# Redesigning a minibinder for 4a-hydroxytetrahydrobiopterin dehydratase

The target was 4a-hydroxytetrahydrobiopterin dehydratase from Eucarida.

Target sequence: MFPTTHVTLRSLSVASKCVVLLPRGGRLSHPGVGVYSHRTLATKRIKAVKLNEEERKSKLKPLLQEAKWSMVDGRDAIKKTFTFTDFNQAWGWMNQVALAGEKIDHHPEWFNVYNRVEVTWSTHDCSGLSLKDIKMATFCDKTHKTS

Starting binder: GYRLEIEVYDLENLDRPVQKLSMEQLRREDLEPGSPVYEMAMSMIMSGLSKGEEVSIRLQELQ

The two are predicted to dock like this:
Amino acid sequence: MFPTTHVTLRSLSVASKCVVLLPRGGRLSHPGVGVYSHRTLATKRIKAVKLNEEERKSKLKPLLQEAKWSMVDGRDAIKKTFTFTDFNQAWGWMNQVALAGEKIDHHPEWFNVYNRVEVTWSTHDCSGLSLKDIKMATFCDKTHKTS
Amino acid sequence: GYRLEIEVYDLENLDRPVQKLSMEQLRREDLEPGSPVYEMAMSMIMSGLSKGEEVSIRLQELQ
């Protein structure tokens, strides 16, 4: 039985040192790899607002009925599975979605295995769906059509 | 292959992560610095920490 490596981080100073602690294959590339100091903008987190009835009818319902998103059982969240030709296509798509999400500070819960990606959108701040989820779900559909 | 799971939590609400990534069937080279997967994982971790969030990382080799 292989041990599971589990690390919990709460500090950038710890994270800088933990880059060295990730799988040994990385020690030879420490200085150039994913670890950098950058200015964090002092931005107050803006709470999202849960979709109202009109927004659910006009914006959510088409995603469920026409774009094949589905509601998650027992949760105000939507999910959809996307399939690709291979891992490289799935990975490239995930990076596009991640970058778009970073711009609006909104991130998915997602699972990838080879050419498949299951994406779930919900907004933590309002414990349910917000316009950010609609925007990101639409972006997912738009970018998937070109792959 | 390997399974990598990264969860990011807002310290004001630890019931559910604000961001979660799970990947399976990763190769050893996918976990090396410089690989696309490794670089995205590190970017996700650093972004969360810069916002004062907690980041949980699990790495497991599957039979």

All structures here were predicted, and every binding outcome was computed from their interfaces rather than measured.

1. With Ser22Asn, Glu39Gln and Met46Tyr, the modelled interaction got weaker. The binder's Ser22 had paired its strand with target Trp110 and Asn112, its helical Met46 had rested on target Leu12, and Glu39 had no regular partner. Tyrosine may have been too bulky at 46, but the model could not place this binder reliably. The starting binder remained the working design.

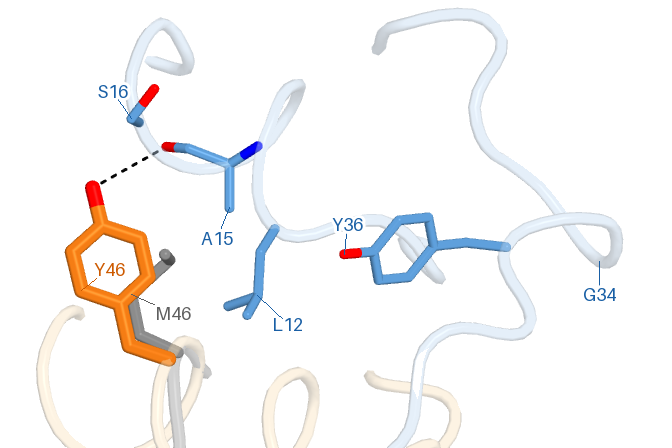
Met46Tyr near target Leu12 and Ala15, with the old side chain gray, the new one orange and target residues blue. The close-ups each come from a single predicted structure, whose polar contacts are dashed; a bond that most other predictions lack is treated as absent in the text.

2. Ser22Met, Ser47Arg and Ile57Val outperformed the start in silico. Met22 kept the backbone hydrogen bonds and offered target Phe111 a larger nonpolar side chain. On the helix, Ser47 had only grazed target Glu102, whereas the long, positive Arg47 formed a salt bridge with it. Val57 stayed paired with target Val7 but no longer reached target Leu9. The new bridge plausibly helped, though it was not tested alone. All three were kept.

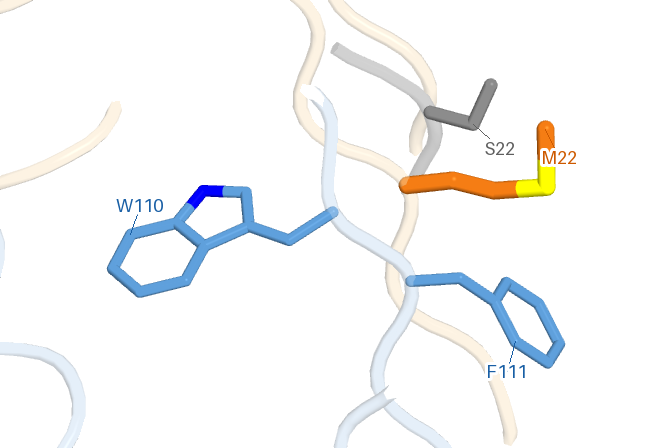
Ser22Met beside target Trp110 and Phe111.

3. Glu7Asn, Glu53Lys and Ser56Asn made the binder more likely to bind, by the model. In the third strand, Asn56 hydrogen-bonded to target Thr8, where serine had bonded to target His6. Position 7 had no consistent contact either way, and the loop's Lys53 sat near target Arg45, a like charge. These contacts did not readily explain the gain. This became the working design.

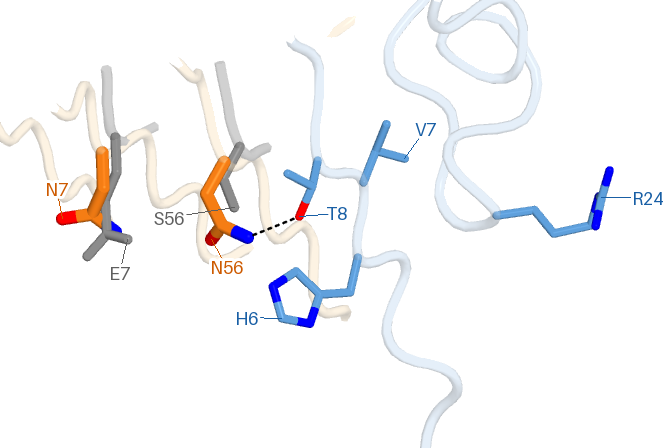
Ser56Asn and Glu7Asn, with target His6, Thr8 and Arg24.

4. Asn13Ser, Arg16Val and Lys51Val left the modelled interaction much weaker, with no dependable pose. The binder's Asn13 had hydrogen-bonded to target His124, Arg16 had lain against target Arg75, and Lys51 had formed salt bridges with target Glu102 and Asp105. Valine cannot pair with those acids, which may have outweighed any relief from separating the two arginines.

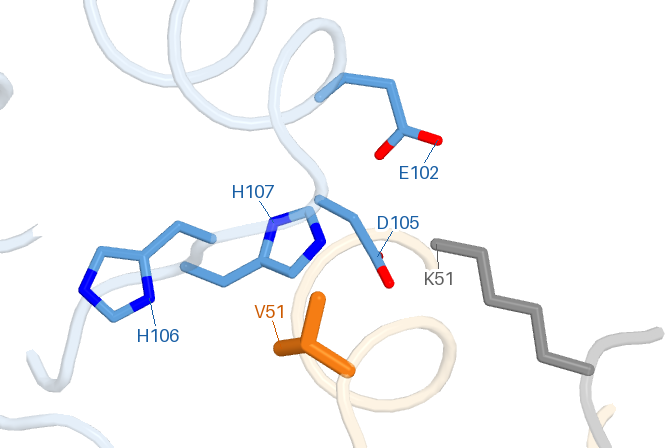
Lys51Val laid onto the earlier pose, near target Glu102 and Asp105.

5. The design with Gln19Asn, Leu31Phe and Glu61Asp underperformed in silico. Asn19 still touched target His107, and position 61 remained only loosely near target Phe2 and Pro3. The loop's Phe31 packed against target Leu22 and Pro23, where leucine had only brushed target Leu21. Meanwhile, the binder's Arg28 came close to target Arg24, and that repulsion may have offset the extra packing.

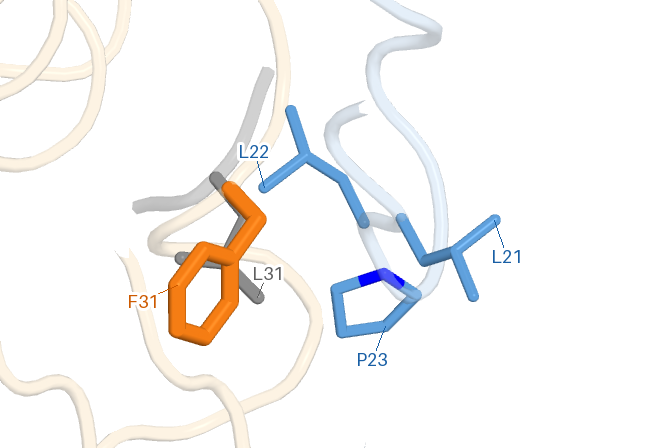
Leu31Phe with target Leu21, Leu22 and Pro23.

6. After Glu54Tyr, Arg58Thr and Leu59Lys, all in the third strand, the binder was far less likely to bind, by the model. The pose shifted. Glu54's salt bridge to target Arg10 gave way to tyrosine packing on target Val20, Leu21 and Leu22. Lys59 paired with target Lys17, where leucine had paired with target Thr5, and Thr58 drifted along with it. The strand had apparently lost its original partner.

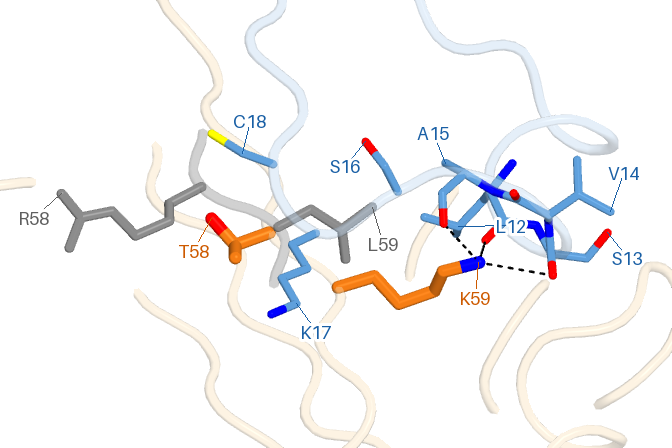
Leu59Lys and Arg58Thr along target residues Leu12 to Cys18.

7. Met22Ser, Lys53Glu and Val57Ile restored three starting residues, and the modelled interaction weakened sharply. Backbone pairing survived at 22 and 57, Ile57 touched target Leu9 in place of target Leu28, and Glu53 removed the like-charge encounter with target Arg45. The contacts hardly explained so large a loss, but at least one of the three earlier replacements evidently mattered in this setting.

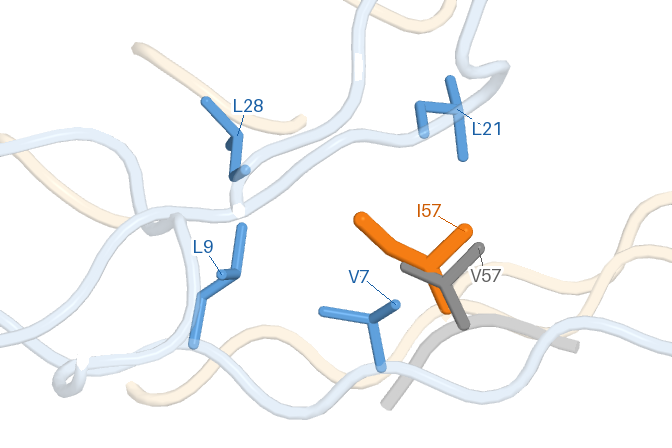
Val57Ile among target Val7, Leu9 and Leu28.

8. A design carrying Met22Leu, Leu49His and Arg58His underperformed badly in silico and had no trustworthy placement. The helix's Leu49 had nestled against target Leu9 through Leu12, a site that a polar histidine ring might fit poorly. Met22 had covered target Phe111, while Arg58 had only skimmed target Thr4 through His6.

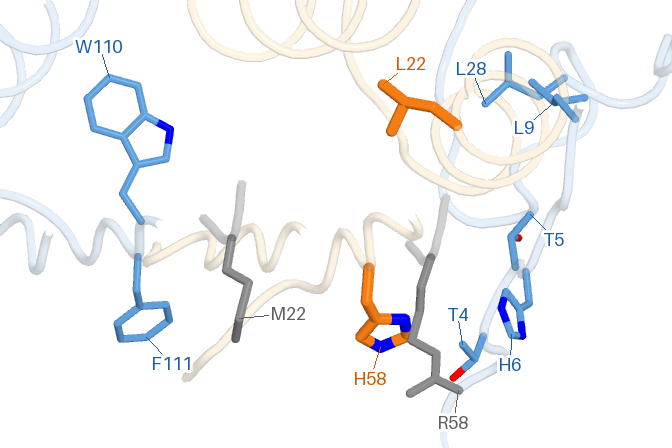
Arg58His and Met22Leu laid onto the earlier pose, with target His6, Trp110 and Phe111.

9. Gln19Leu, Met46Gln and Asn56Asp made binding much less likely, by the model, which settled on no clear pose. Gln19 had touched target His107, and Asn56 had hydrogen-bonded to target Thr8. Glutamine at 46 put a polar amide where methionine had met target Leu12, plausibly a poor trade against a greasy side chain.

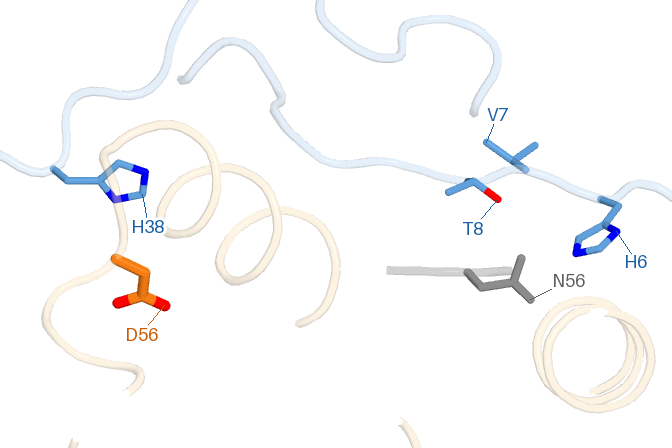
Asn56Asp laid onto the earlier pose, beside target His6 and Thr8.

10. With Glu24Ala, Val55Tyr and Gln63Leu, the modelled interaction became far weaker and the pose uncertain. Glu24 had packed on target Phe111 and Val113, which alanine would struggle to reach. Val55 had paired with the backbone of target Leu9, where a large ring might crowd the strands. The terminal Gln63 had touched target Phe2.

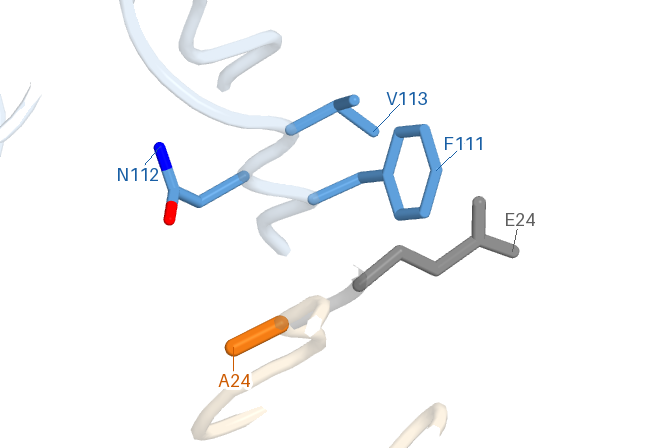
Glu24Ala laid onto the earlier pose, with target Phe111, Asn112 and Val113.

11. Leu11Phe, Tyr38Arg and Asn56Asp together underperformed by a wide margin in silico, leaving no reliable arrangement. The helix's Tyr38 had lain along target Val19, Val20 and Leu21 and hydrogen-bonded to that backbone, so a charged arginine may have suited this nonpolar stretch poorly. Leu11 had touched target Arg10, and Asn56, the partner of target Thr8, was again exchanged for an acid.

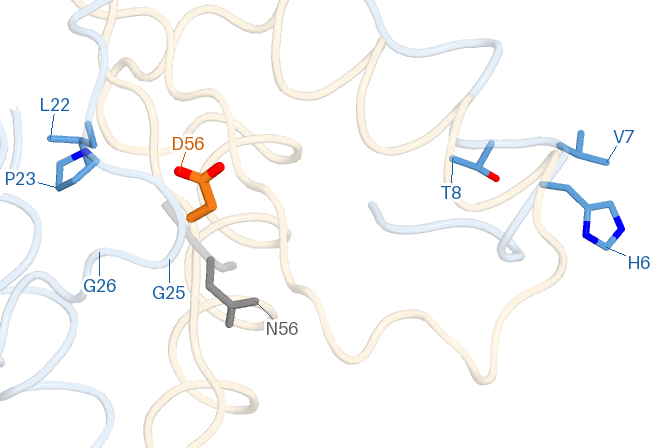
Asn56Asp with target His6, Val7 and Thr8.

12. The binder with Met23His, Tyr38Val and Asn56Ser was much less likely to bind, by the model, and could not be placed with confidence. Met23, in the second strand, had packed against target Phe87 and Trp91, rings that probably prefer a flexible nonpolar neighbour. Valine at 38 lacked tyrosine's reach and hydroxyl group. Ser56 had been compatible with the starting pose, making it a less obvious suspect.

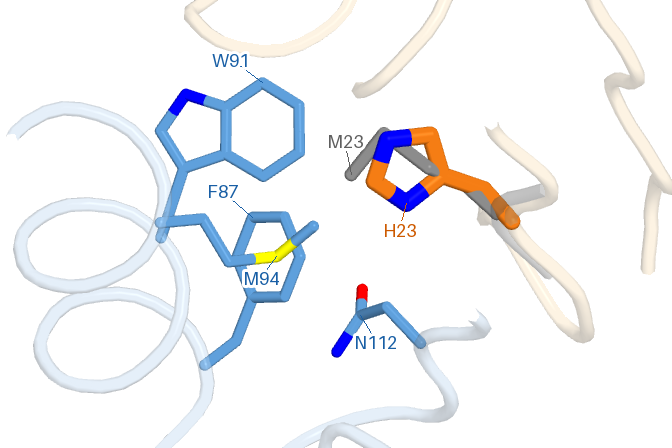
Met23His near target Phe87, Trp91 and Met94.

13. Pro33Leu, Met42Pro and Gln63Asn greatly weakened the modelled interaction. Met42 had packed on target Leu21, whereas proline made no lasting contact and, lacking a backbone amide hydrogen, may have disturbed the binder's helix. Asn63 only grazed target Phe2, which glutamine had packed against. Position 33 had no regular partner in either form.

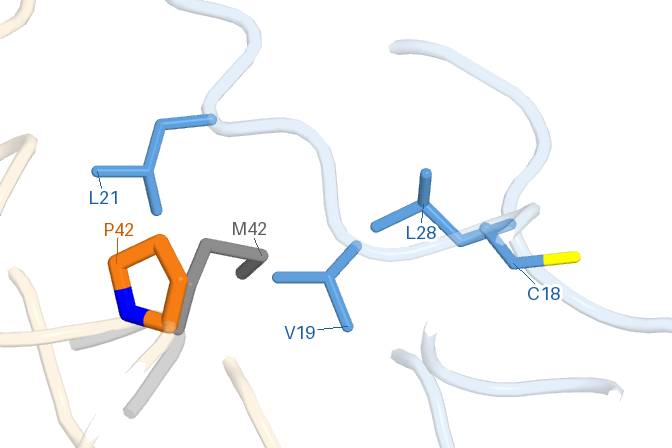
Met42Pro with target Cys18, Leu21 and Leu28.

14. Leu21Asn, Leu49Met and Glu54Met underperformed heavily in silico, in a different pose. The binder's Asn21 still touched target Trp110 and added a hydrogen bond to it. However, Met49 left target Leu9 through Leu12 for target Leu21, and Met54 exchanged the salt bridge with target Arg10 for packing on target Val20 and Leu22. Both designs that replaced Glu54 moved, suggesting that its charge helped position the strand.

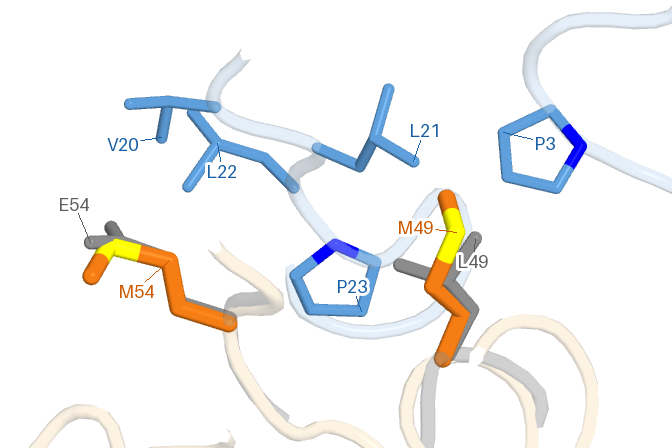
Leu49Met and Glu54Met with the old binder laid onto the new pose, near target Val20, Leu21 and Leu22.

15. With Asn13Tyr, Lys51His and Leu59Val, binding became far less likely, by the model, and no convincing pose emerged. Histidine is shorter than lysine and mostly neutral, so it probably could not bridge target Glu102 and Asp105. The replacements also removed the amide that had bonded to target His124 and shortened the side chain that had met target Leu22.

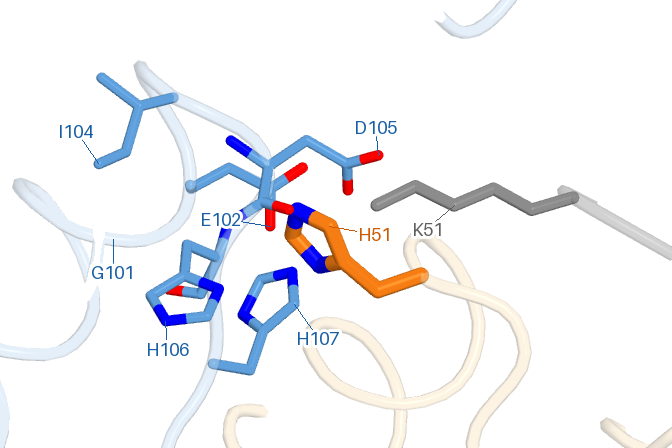
Lys51His laid onto the earlier pose, near target Glu102, Asp105 and His107.

16. For Val18Gln, Leu21Ala and Leu31Lys, the modelled interaction was much weaker and the binder's position unresolved. The second strand's Val18 and Leu21 had packed on target His124 and Trp110, respectively, while Leu31 had brushed target Leu21. All three sites gave up nonpolar character or bulk, and alanine would likely leave the tryptophan poorly covered.

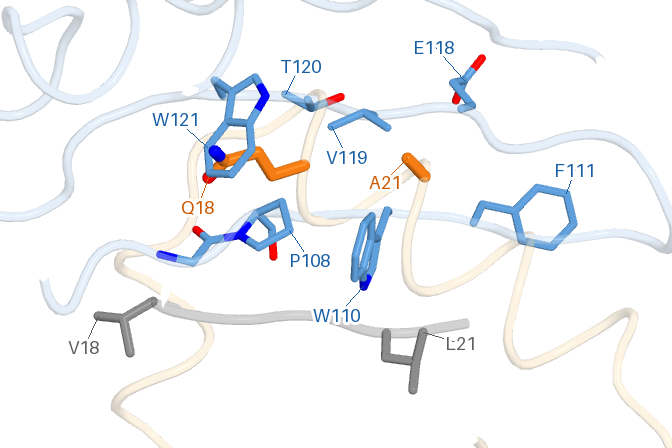
Val18Gln and Leu21Ala laid onto the earlier pose, with target His107 and Trp110.

17. Leu14Lys, Gln19Asn and Gln25Met outperformed the working design, still that of design 3, in silico. At the second strand's end, Met25 packed on target Tyr114, a natural partner for methionine, where glutamine had touched target Val113. Asn19 kept its contact with target His107, and the binder's Met42 gained one with target His30. Lys14 approached the like-charged target Arg10. Asn19 had also appeared in design 5, so it did not guarantee a gain. All three were carried forward.

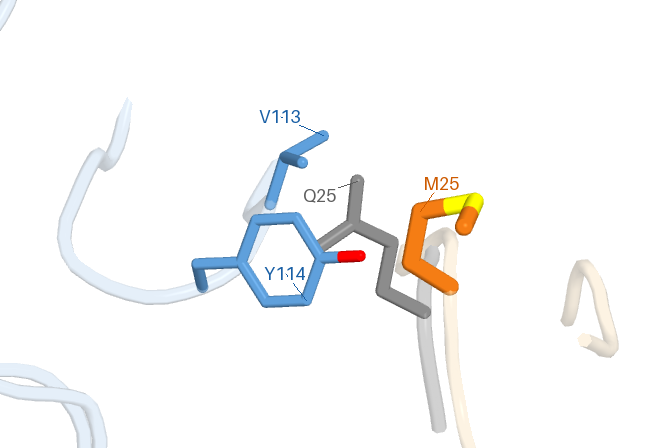
Gln25Met beside target Val113 and Tyr114.

18. Asp10Lys, Glu29Lys and Ser50Gln strengthened the modelled interaction. Reversing the loop's charge at 10 traded a salt bridge with target Arg45 for one with target Asp125. Lys29 found no steady partner, and Gln50, like serine, only skimmed the target near Leu12. The binder's Arg16 and Arg28 gained hydrogen bonds with target His124 and Val20, and its Leu26 took over target Tyr114 from Met25. The benefit may have come from this wider resettling. This became the working design.

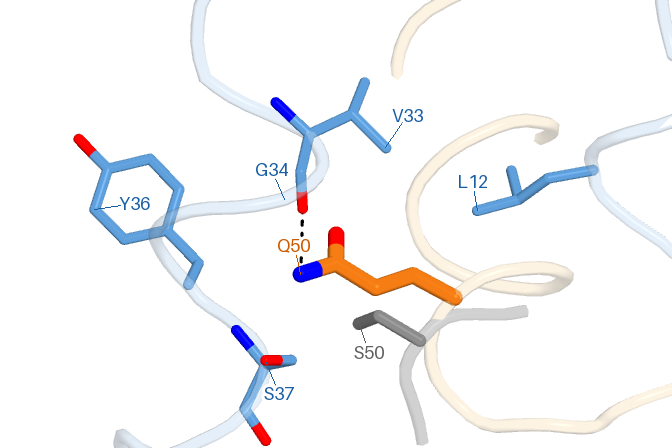
Ser50Gln near target Leu12 and Ser37.

19. Leu31Asp, Asn56Asp and Glu61Gly left the binder far less likely to bind, by the model. Asp31 lost leucine's packing on target Leu21, Asp56 bonded to target His6 instead of Thr8, and Gly61 lost the backbone pairing with target Pro3. The binder's Leu4, Arg28 and Pro33 also let go of the target's loop between Val20 and Pro23, suggesting that the interface loosened beyond the replaced sites.

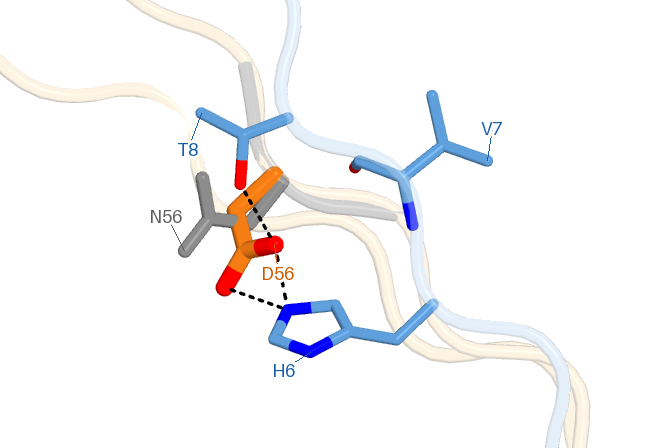
Asn56Asp with target His6, Val7 and Thr8.

Design 18 was the best overall. It carried the replacements from designs 2, 3, 17 and 18, far outperformed the start in silico and had a confidently predicted interface.

Final binder: GYRLEINVYKLENKDRPVNKLMMEMLRRKDLEPGSPVYEMAMSMIMRGLQKGKEVNVRLQELQ

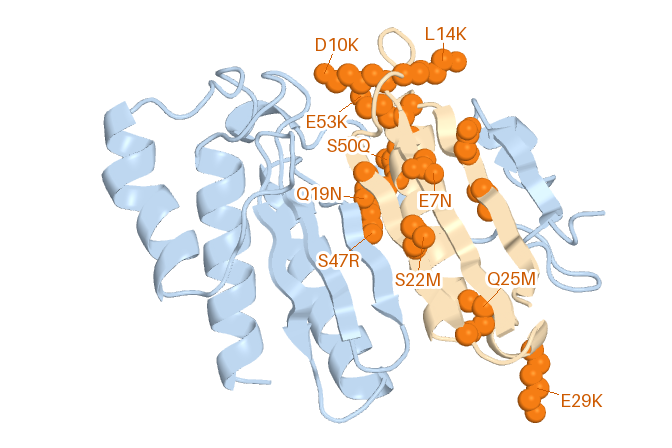
The final complex, with the target pale blue, the binder pale orange and side chains that differ from the start as orange spheres.

The predictions favor a binder that pairs backbones with the target in two places: binder residues 20 to 24 along target Pro108 to Asn112, and binder residues 55 to 61 along target Pro3 to Leu9. They favor nonpolar side chains at binder positions 21, 22 and 23 against target Trp110, Phe111 and Phe87, at 46 and 49 around target Leu12, and at 31 and 42 against target Leu21, joined there by an aromatic residue at 38.

The favored charges are long, positive side chains at binder positions 47 and 51 for target Glu102 and Asp105, lysine at 10 for target Asp125, and glutamate at 54 for target Arg10. A neutral amide at 56 suits target Thr8.

Replacements always came in threes, so individual preferences remain inferences. With that caution, the predictions argue against removing Lys51 or Glu54, placing aspartate at 56, putting proline in the middle of the helix, or making the binder's nonpolar contacts small or polar.